An exposed phenylalanine on a β-strand marked the binding site on the target, a DUF2787 domain-containing protein from Vibrio. The binder set against it was a 63-residue miniprotein with two helices. Every structure and outcome described here came from a model's prediction, and none from an experiment.

Target sequence: MGSQLVTDKTVSLCFDESNVTVDLSCVPMAIFDLEISDGKRKRYLNLMFTVQTPTHLTQHVIDSQPRIETVLACHFYRHLKSYINYPPHLFYMEEILFHVSQSLYDLQVQWVDLKYIDINKSALMKNNR

Starting binder: MSEETREDLEEIAHRLRQLRVAEQFTKEFIALQDTEYLRQRLVVVQAKIAERQADYDEVLAAA

This is the structural model for those sequences.
Amino acid sequence: MGSQLVTDKTVSLCFDESNVTVDLSCVPMAIFDLEISDGKRKRYLNLMFTVQTPTHLTQHVIDSQPRIETVLACHFYRHLKSYINYPPHLFYMEEILFHVSQSLYDLQVQWVDLKYIDINKSALMKNNR
Amino acid sequence: MSEETREDLEEIAHRLRQLRVAEQFTKEFIALQDTEYLRQRLVVVQAKIAERQADYDEVLAAA
């Protein structure tokens, strides 16, 4: 059940993604009231997204929410001035969220779909087709 | 009321507005994909709203 993906670098990693369906599940993540500080004021981030991960890891991703929150908090804290002064386009936020989530390698994050983010005074919504 | 108090109230009110929007999106998410996780997150956001409302009321009462 996936031993080929783990043990044979030519078999699992070389499968044609267009012709082989990876068994993925969308795991919702909801983060509320995450504190971000610019040294003078505080801002609070509310964030909802889905994490696409192998189906057998769905519960592990859910159980890892505190780790995901910690990594996200560290990222936004470190880059706070950039986000407050130059709020990035919604797809930039999705890409940043993907890379931050992917840093937890045991979750095997394949993709992130940002549903809602509220930073500063504006809320951005990405319509899910 | 002092300028500092007004600024504190505005900050808490802003957080409450953000949390209420997040609550609404969580309800919409549940309508699309009803999971125990999302139902637990709904309880969490509602608790955070209650906490921020209590903070607001405390600042107002101390003014």

That phenylalanine, F32, was covered by A22 from the binder's first helix and by R41, V45 and K48 from its second. Binder Y37 and R41 hydrogen-bonded to the backbone of target A30. Along the first helix, R15 paired with target D33, Q18 hydrogen-bonded to target D118, V21 and F25 lay against target Y116, and F29 met target P28, M48 and K115. Each mutant was made from, and compared with, the best design so far, called the parent.

## Mutant 1: F25K

The change F25K, in the first helix, was predicted to strengthen binding. Phenylalanine had touched target Y116 and M125, whereas lysine kept only Y116. The binder shifted, and its Y37 stopped packing against target Q65. An aromatic ring was apparently unnecessary here, although these contacts did not explain the gain. This mutant became the parent.

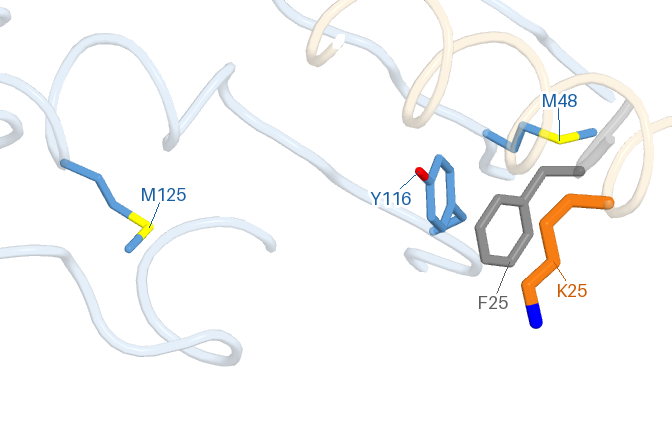
F25K, with the old side chain in gray, the new one in orange, and target M48, Y116 and M125 in blue. Dashes in these pictures mark polar contacts in a single prediction; the discussion ignores those that don't recur across predictions.

## Mutant 2: Q18L

Q18L was computed to be unfavorable. Leucine lay against target D118 and N120 as glutamine had, but could not make the hydrogen bond to D118. A hydrocarbon probably made a poor neighbor for these polar groups, and glutamine stayed.

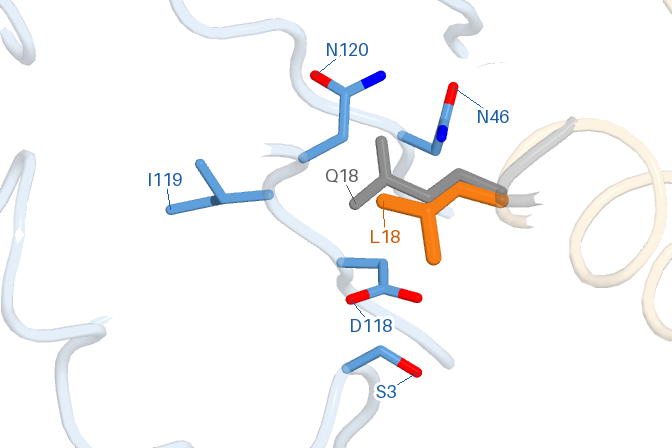
Q18L near target N46, D118 and N120, with the old binder laid onto the new pose.

## Mutant 3: A22M

A22M was predicted to boost binding greatly. In the parent, alanine reached only target F32; methionine extended from the first helix to N46, Y116, L124 and M125 as well. Its long, flexible side chain presumably filled space that a methyl group left empty.

The pose shifted, bringing binder R15 and Q18 against target L124 and binder K25 against target M48, while R15 gave up its salt bridge to target D33. The change was carried forward alongside F25K.

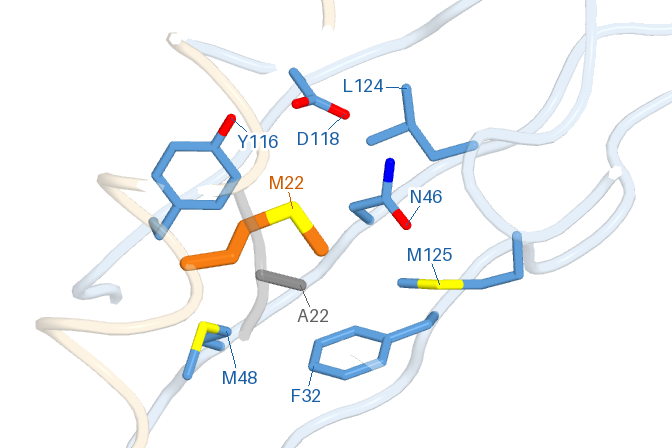
A22M among target F32, N46, Y116, L124 and M125.

## Mutant 4: V21I

With V21I, the binder was predicted to bind about as well as before. Both side chains rested on target Y116, and the extra carbon found no new partner. Valine was retained.

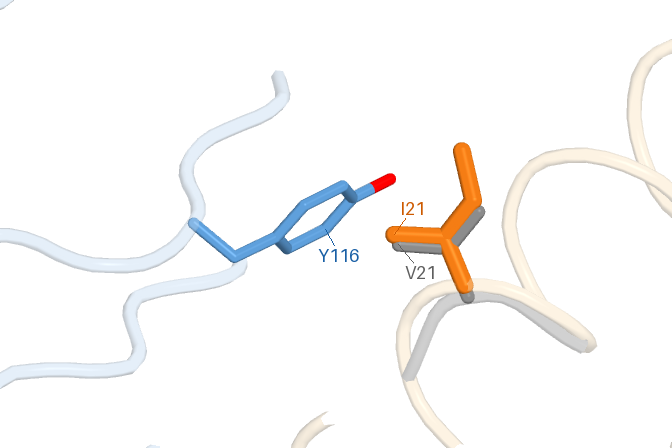
V21I beside target Y116.

## Mutant 5: Q18N

Shortening the amide side chain through Q18N was predicted to weaken binding. Glutamine had hydrogen-bonded to target D118 and N120 and touched L124, while asparagine only grazed target Y116 and D118. In this pose it seemed too short to reach the same partners, and it was not kept.

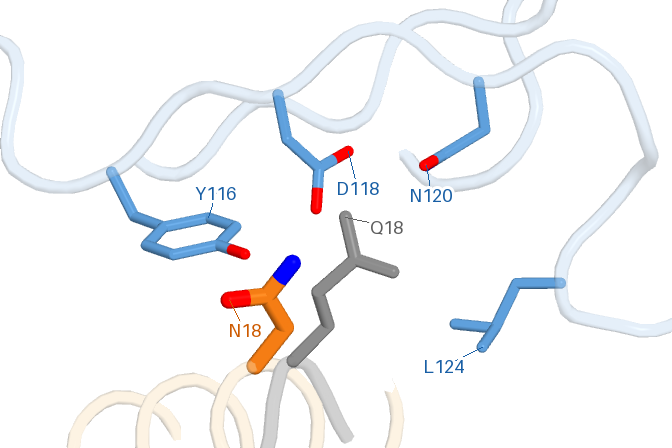
Q18N with target Y116, D118, N120 and L124.

## Mutant 6: Q18N, V21I, F29W

Together, Q18N, V21I and F29W were predicted to be harmless but no help. In a shifted pose, N18 hydrogen-bonded to target Y116 and D118, I21 stayed on Y116, and binder R15 regained target D33. W29 kept target P28 and M48 but lacked phenylalanine's contacts with F49, T50 and K115. The other changes apparently offset the cost of asparagine, perhaps by moving the helix. The parent stood.

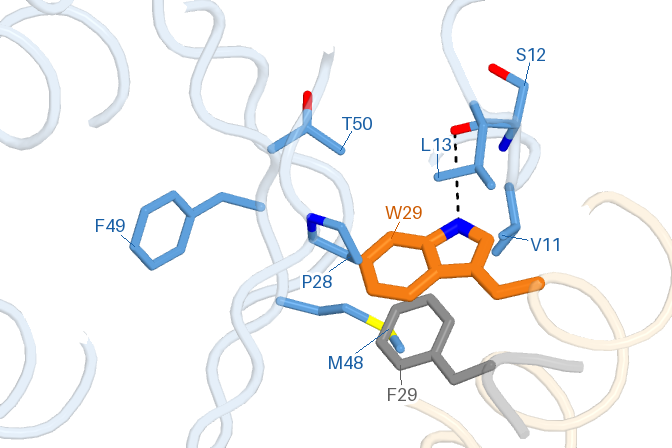
F29W near target P28, M48, F49 and T50.

## Mutant 7: Q33L

Q33L, in the loop between the binder's helices, was computed to be neutral. Leucine preserved glutamine's contacts with target P28 and I62 and added V27. More nonpolar contact at this end brought no evident return, and the change was dropped.

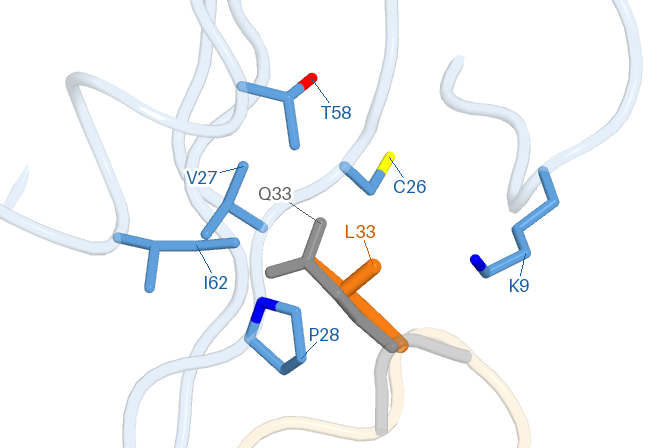
Q33L beside target V27, P28 and I62.

## Mutant 8: M22V

The M22V mutant was predicted to bind far worse. It could not be placed reliably on the target, so its contacts were unknown. Short, branched valine probably could not span the distance from target F32 to Y116 as methionine did, and it is also less suited to a helix. Methionine remained.

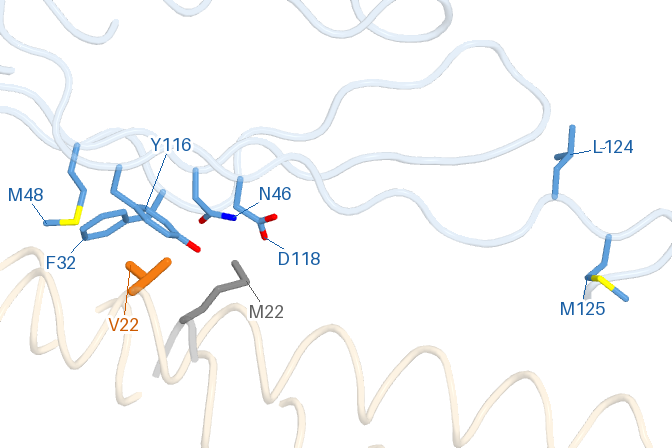
M22V with target F32, N46, Y116, L124 and M125.

## Mutant 9: E11I

E11I, early in the first helix, was predicted to leave binding about the same. Glutamate had no lasting partner, and isoleucine merely brushed target M125 and N128. Binder R15 gained salt bridges to target D33 and D118 as binder Q18 lost its hydrogen bond to D118, exchanges that may have canceled out. The parent was kept.

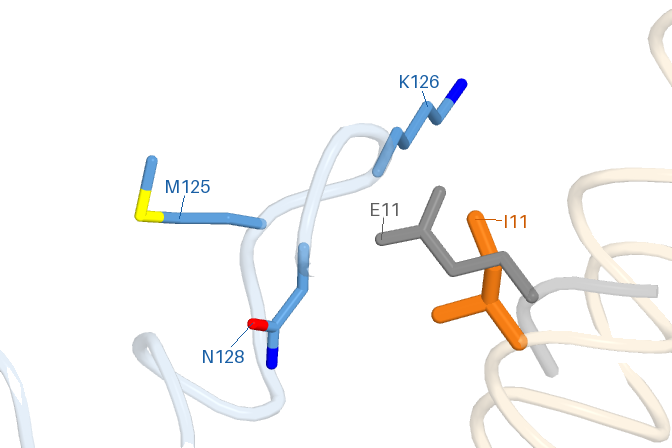
E11I near target M125, K126 and N128.

## Mutant 10: Q18H

Q18H was predicted to diminish binding sharply. Histidine touched target D118 and hydrogen-bonded to Y116, in place of glutamine's bonds to D118 and N120. A rigid ring may have fitted this polar patch less well than a flexible amide. The change was discarded.

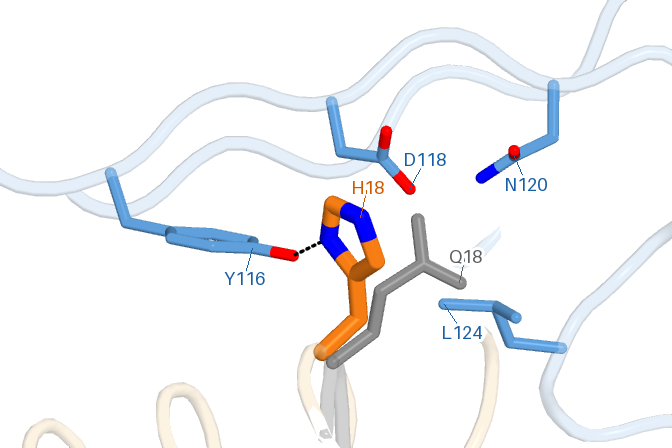
Q18H among target Y116, D118, N120 and L124.

## Mutant 11: E11Q

Removing a charge with E11Q was computed to be neither favorable nor unfavorable. Neither side chain held a steady contact with the target, which suggested that binder position 11 lay outside the working interface. Glutamate stayed.

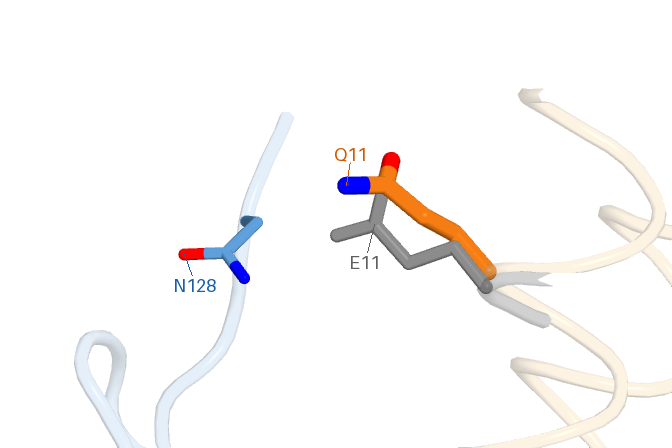
E11Q and target N128.

## Mutant 12: Q18K, T26Y, K48Y

The combination of Q18K, T26Y and K48Y was predicted to be very harmful, and no dependable complex emerged. In the parent, Q18 had bonded to target D118 and N120, T26 had skimmed target F32 and M48, and K48 had bonded to the backbone of target M125. Lost hydrogen bonds or crowding by the tyrosines could have been responsible, but the effects could not be separated. None was kept.

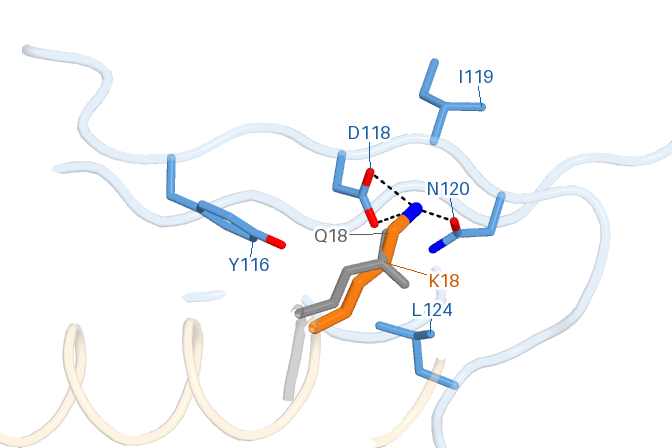
Q18K with target Y116, D118, N120 and L124.

## Mutant 13: M22F

M22F was computed to be strongly unfavorable and was rejected. Phenylalanine still met target F32, N46, Y116 and L124, losing only M125, so the contacts alone hardly accounted for so large an effect. Taken with alanine and valine, it suggested that this site needed methionine's combination of reach and flexibility.

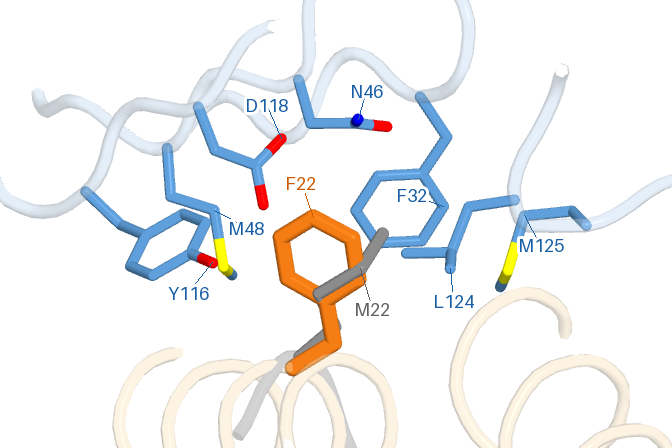
M22F among target F32, N46, Y116, L124 and M125.

## Mutant 14: R15V

R15V, in the first helix, was predicted to be harmless. Valine lost arginine's hydrogen bond to target S122 but maintained the contact with L124, implying that the bond was worth little in this pose. With nothing gained, arginine was retained.

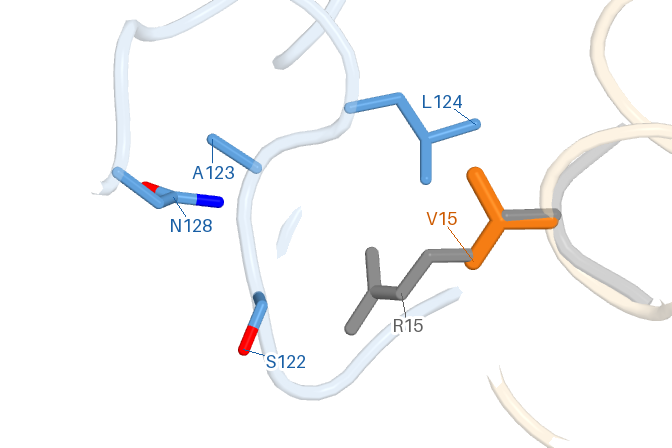
R15V near target S122 and L124.

## Mutant 15: R15Y, L38N, R52H

A mutant bearing R15Y, L38N and R52H was predicted to bind much worse. Y15 made only glancing contact with target L124, N38 loosened leucine's hold on target P28, and H52 lost arginine's faint touch on L124. Binder R41 also lost its salt bridge to target E69, and binder K48 its bond to the M125 backbone of the target. The second helix may have been less well seated, though no single change could be blamed. The parent stood.

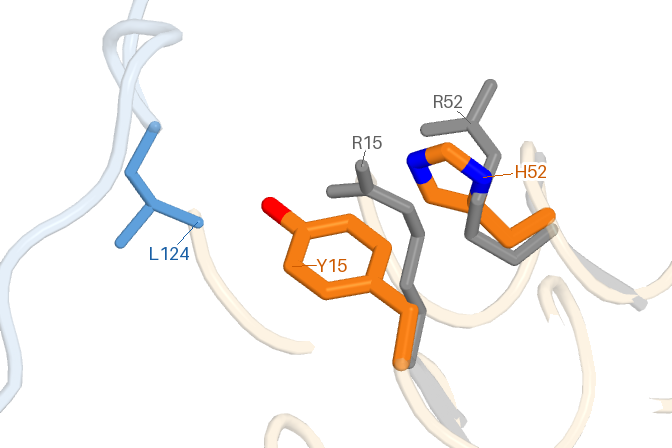
R15Y and R52H near target L124, with the old binder laid onto the new pose.

## Mutant 16: E11N, K25D, F29Y

E11N, K25D and F29Y were jointly predicted to weaken binding severely, leaving no trustworthy pose. Binder K25 and F29 had both leaned on target M48, with F29 also meeting P28, F49, T50 and K115. A short carboxylate or an added hydroxyl might have suited that largely nonpolar surface poorly, but neither was tried alone. All three changes were dropped.

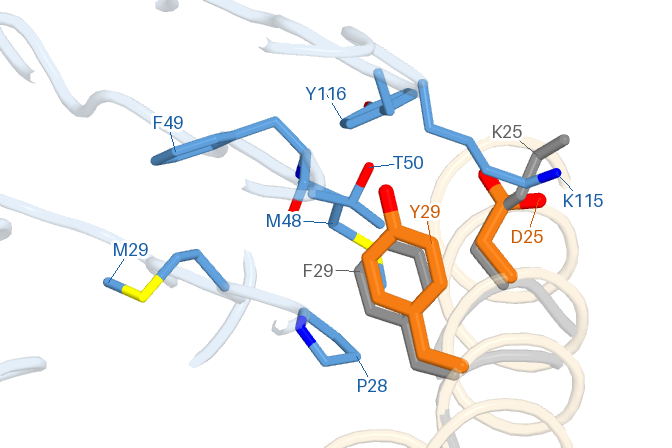
F29Y and K25D with target P28, M48, K115 and Y116.

## Mutant 17: R15E, K25R, R52L

The set R15E, K25R and R52L was predicted to diminish binding. R25 kept target M48, added K115 and Y116, and hydrogen-bonded to the K115 backbone, while E15 and L52 had no stable partners. As the pose moved, binder Q18 lost its bonds to target D118 and N120. Losses around the polar patch may have outweighed the new contacts, and the set was not adopted.

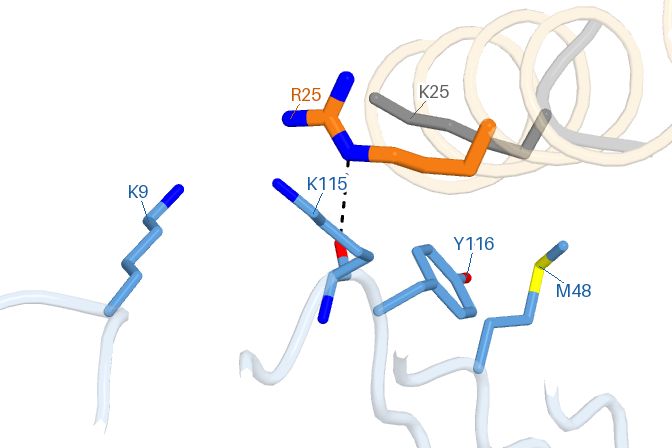
K25R beside target M48, K115 and Y116.

## Mutant 18: R41I

In the second helix, R41I was predicted to be highly harmful. Arginine had lain across target A30 and F32, hydrogen-bonded to the A30 backbone and formed a salt bridge with E69. Isoleucine touched target F32 and M125 but could supply neither polar interaction. Arginine, which was kept, probably anchored the helix to the strand.

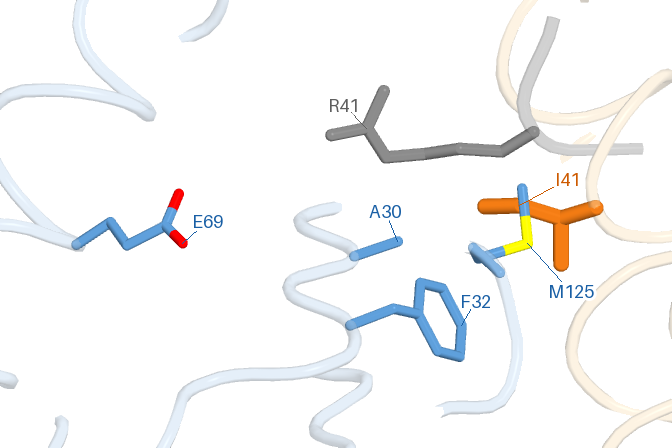
R41I among target A30, F32, E69 and M125.

## Mutant 19: E11I, F29W, L32E

Combining E11I, F29W and L32E was predicted to be helpful. W29 retained target P28, M48, T50 and K115 and exchanged F49 for M29. I11 lightly touched target S122, and E32 just reached target K115, where leucine had grazed T50. The pose shifted, restoring binder R15 to target D33 and Y44 while binder Q18 lost its bond to target N120.

The broader ring and an acid near a lysine could both have contributed. However, E11I alone and an earlier combination containing F29W had been neutral, so no one change earned the credit. All three were carried forward.

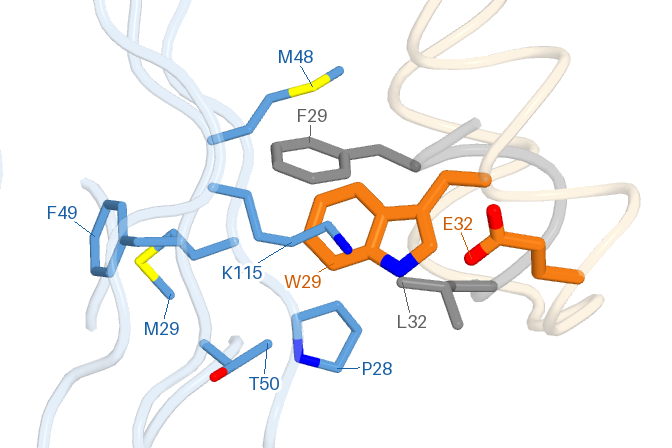
F29W and L32E with target P28, M29, M48, T50 and K115.

## The resulting interface

The best design was mutant 19, which carried E11I, A22M, F25K, F29W and L32E and was predicted to bind far better than the starting binder, in a confidently modelled complex.

Final binder: MSEETREDLEIIAHRLRQLRVMEQKTKEWIAEQDTEYLRQRLVVVQAKIAERQADYDEVLAAA

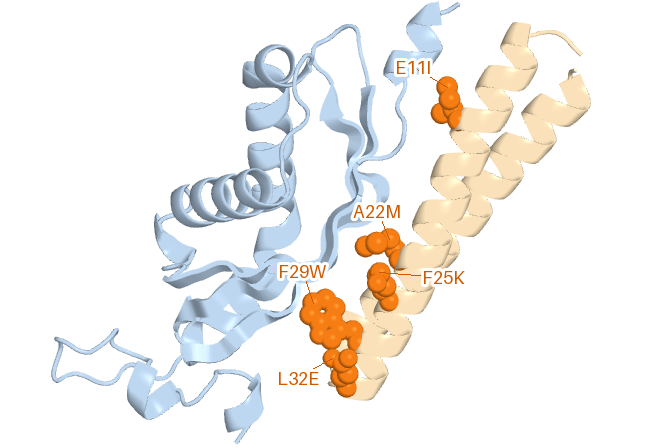
The whole final complex, with the target in pale blue, the binder in pale orange and the side chains that differ from the start as orange spheres.

The predictions favored a binder that closed on target F32 from both helices. At binder position 22 they favored methionine, long and pliable enough to bridge target F32 and Y116, over small, branched or aromatic side chains. At position 41 they favored arginine, which combined packing against F32 with a hydrogen bond to the target's A30 backbone. At position 18, beside target D118, glutamine outperformed leucine, asparagine and histidine, although its hydrogen bonds varied with the pose and were absent from the final complex.

Around target M48 and P28, the favored designs had lysine at binder position 25 and phenylalanine or tryptophan at 29. Binder Y37, L38 and V45 completed the interface but were never changed individually. Single changes at binder positions 11, 15, 21 and 33 made little predicted difference, even when they added contacts. The predictions argued chiefly against replacing binder M22, R41 or Q18 and, on the less certain evidence of combined changes, against short polar side chains at 25 and 38.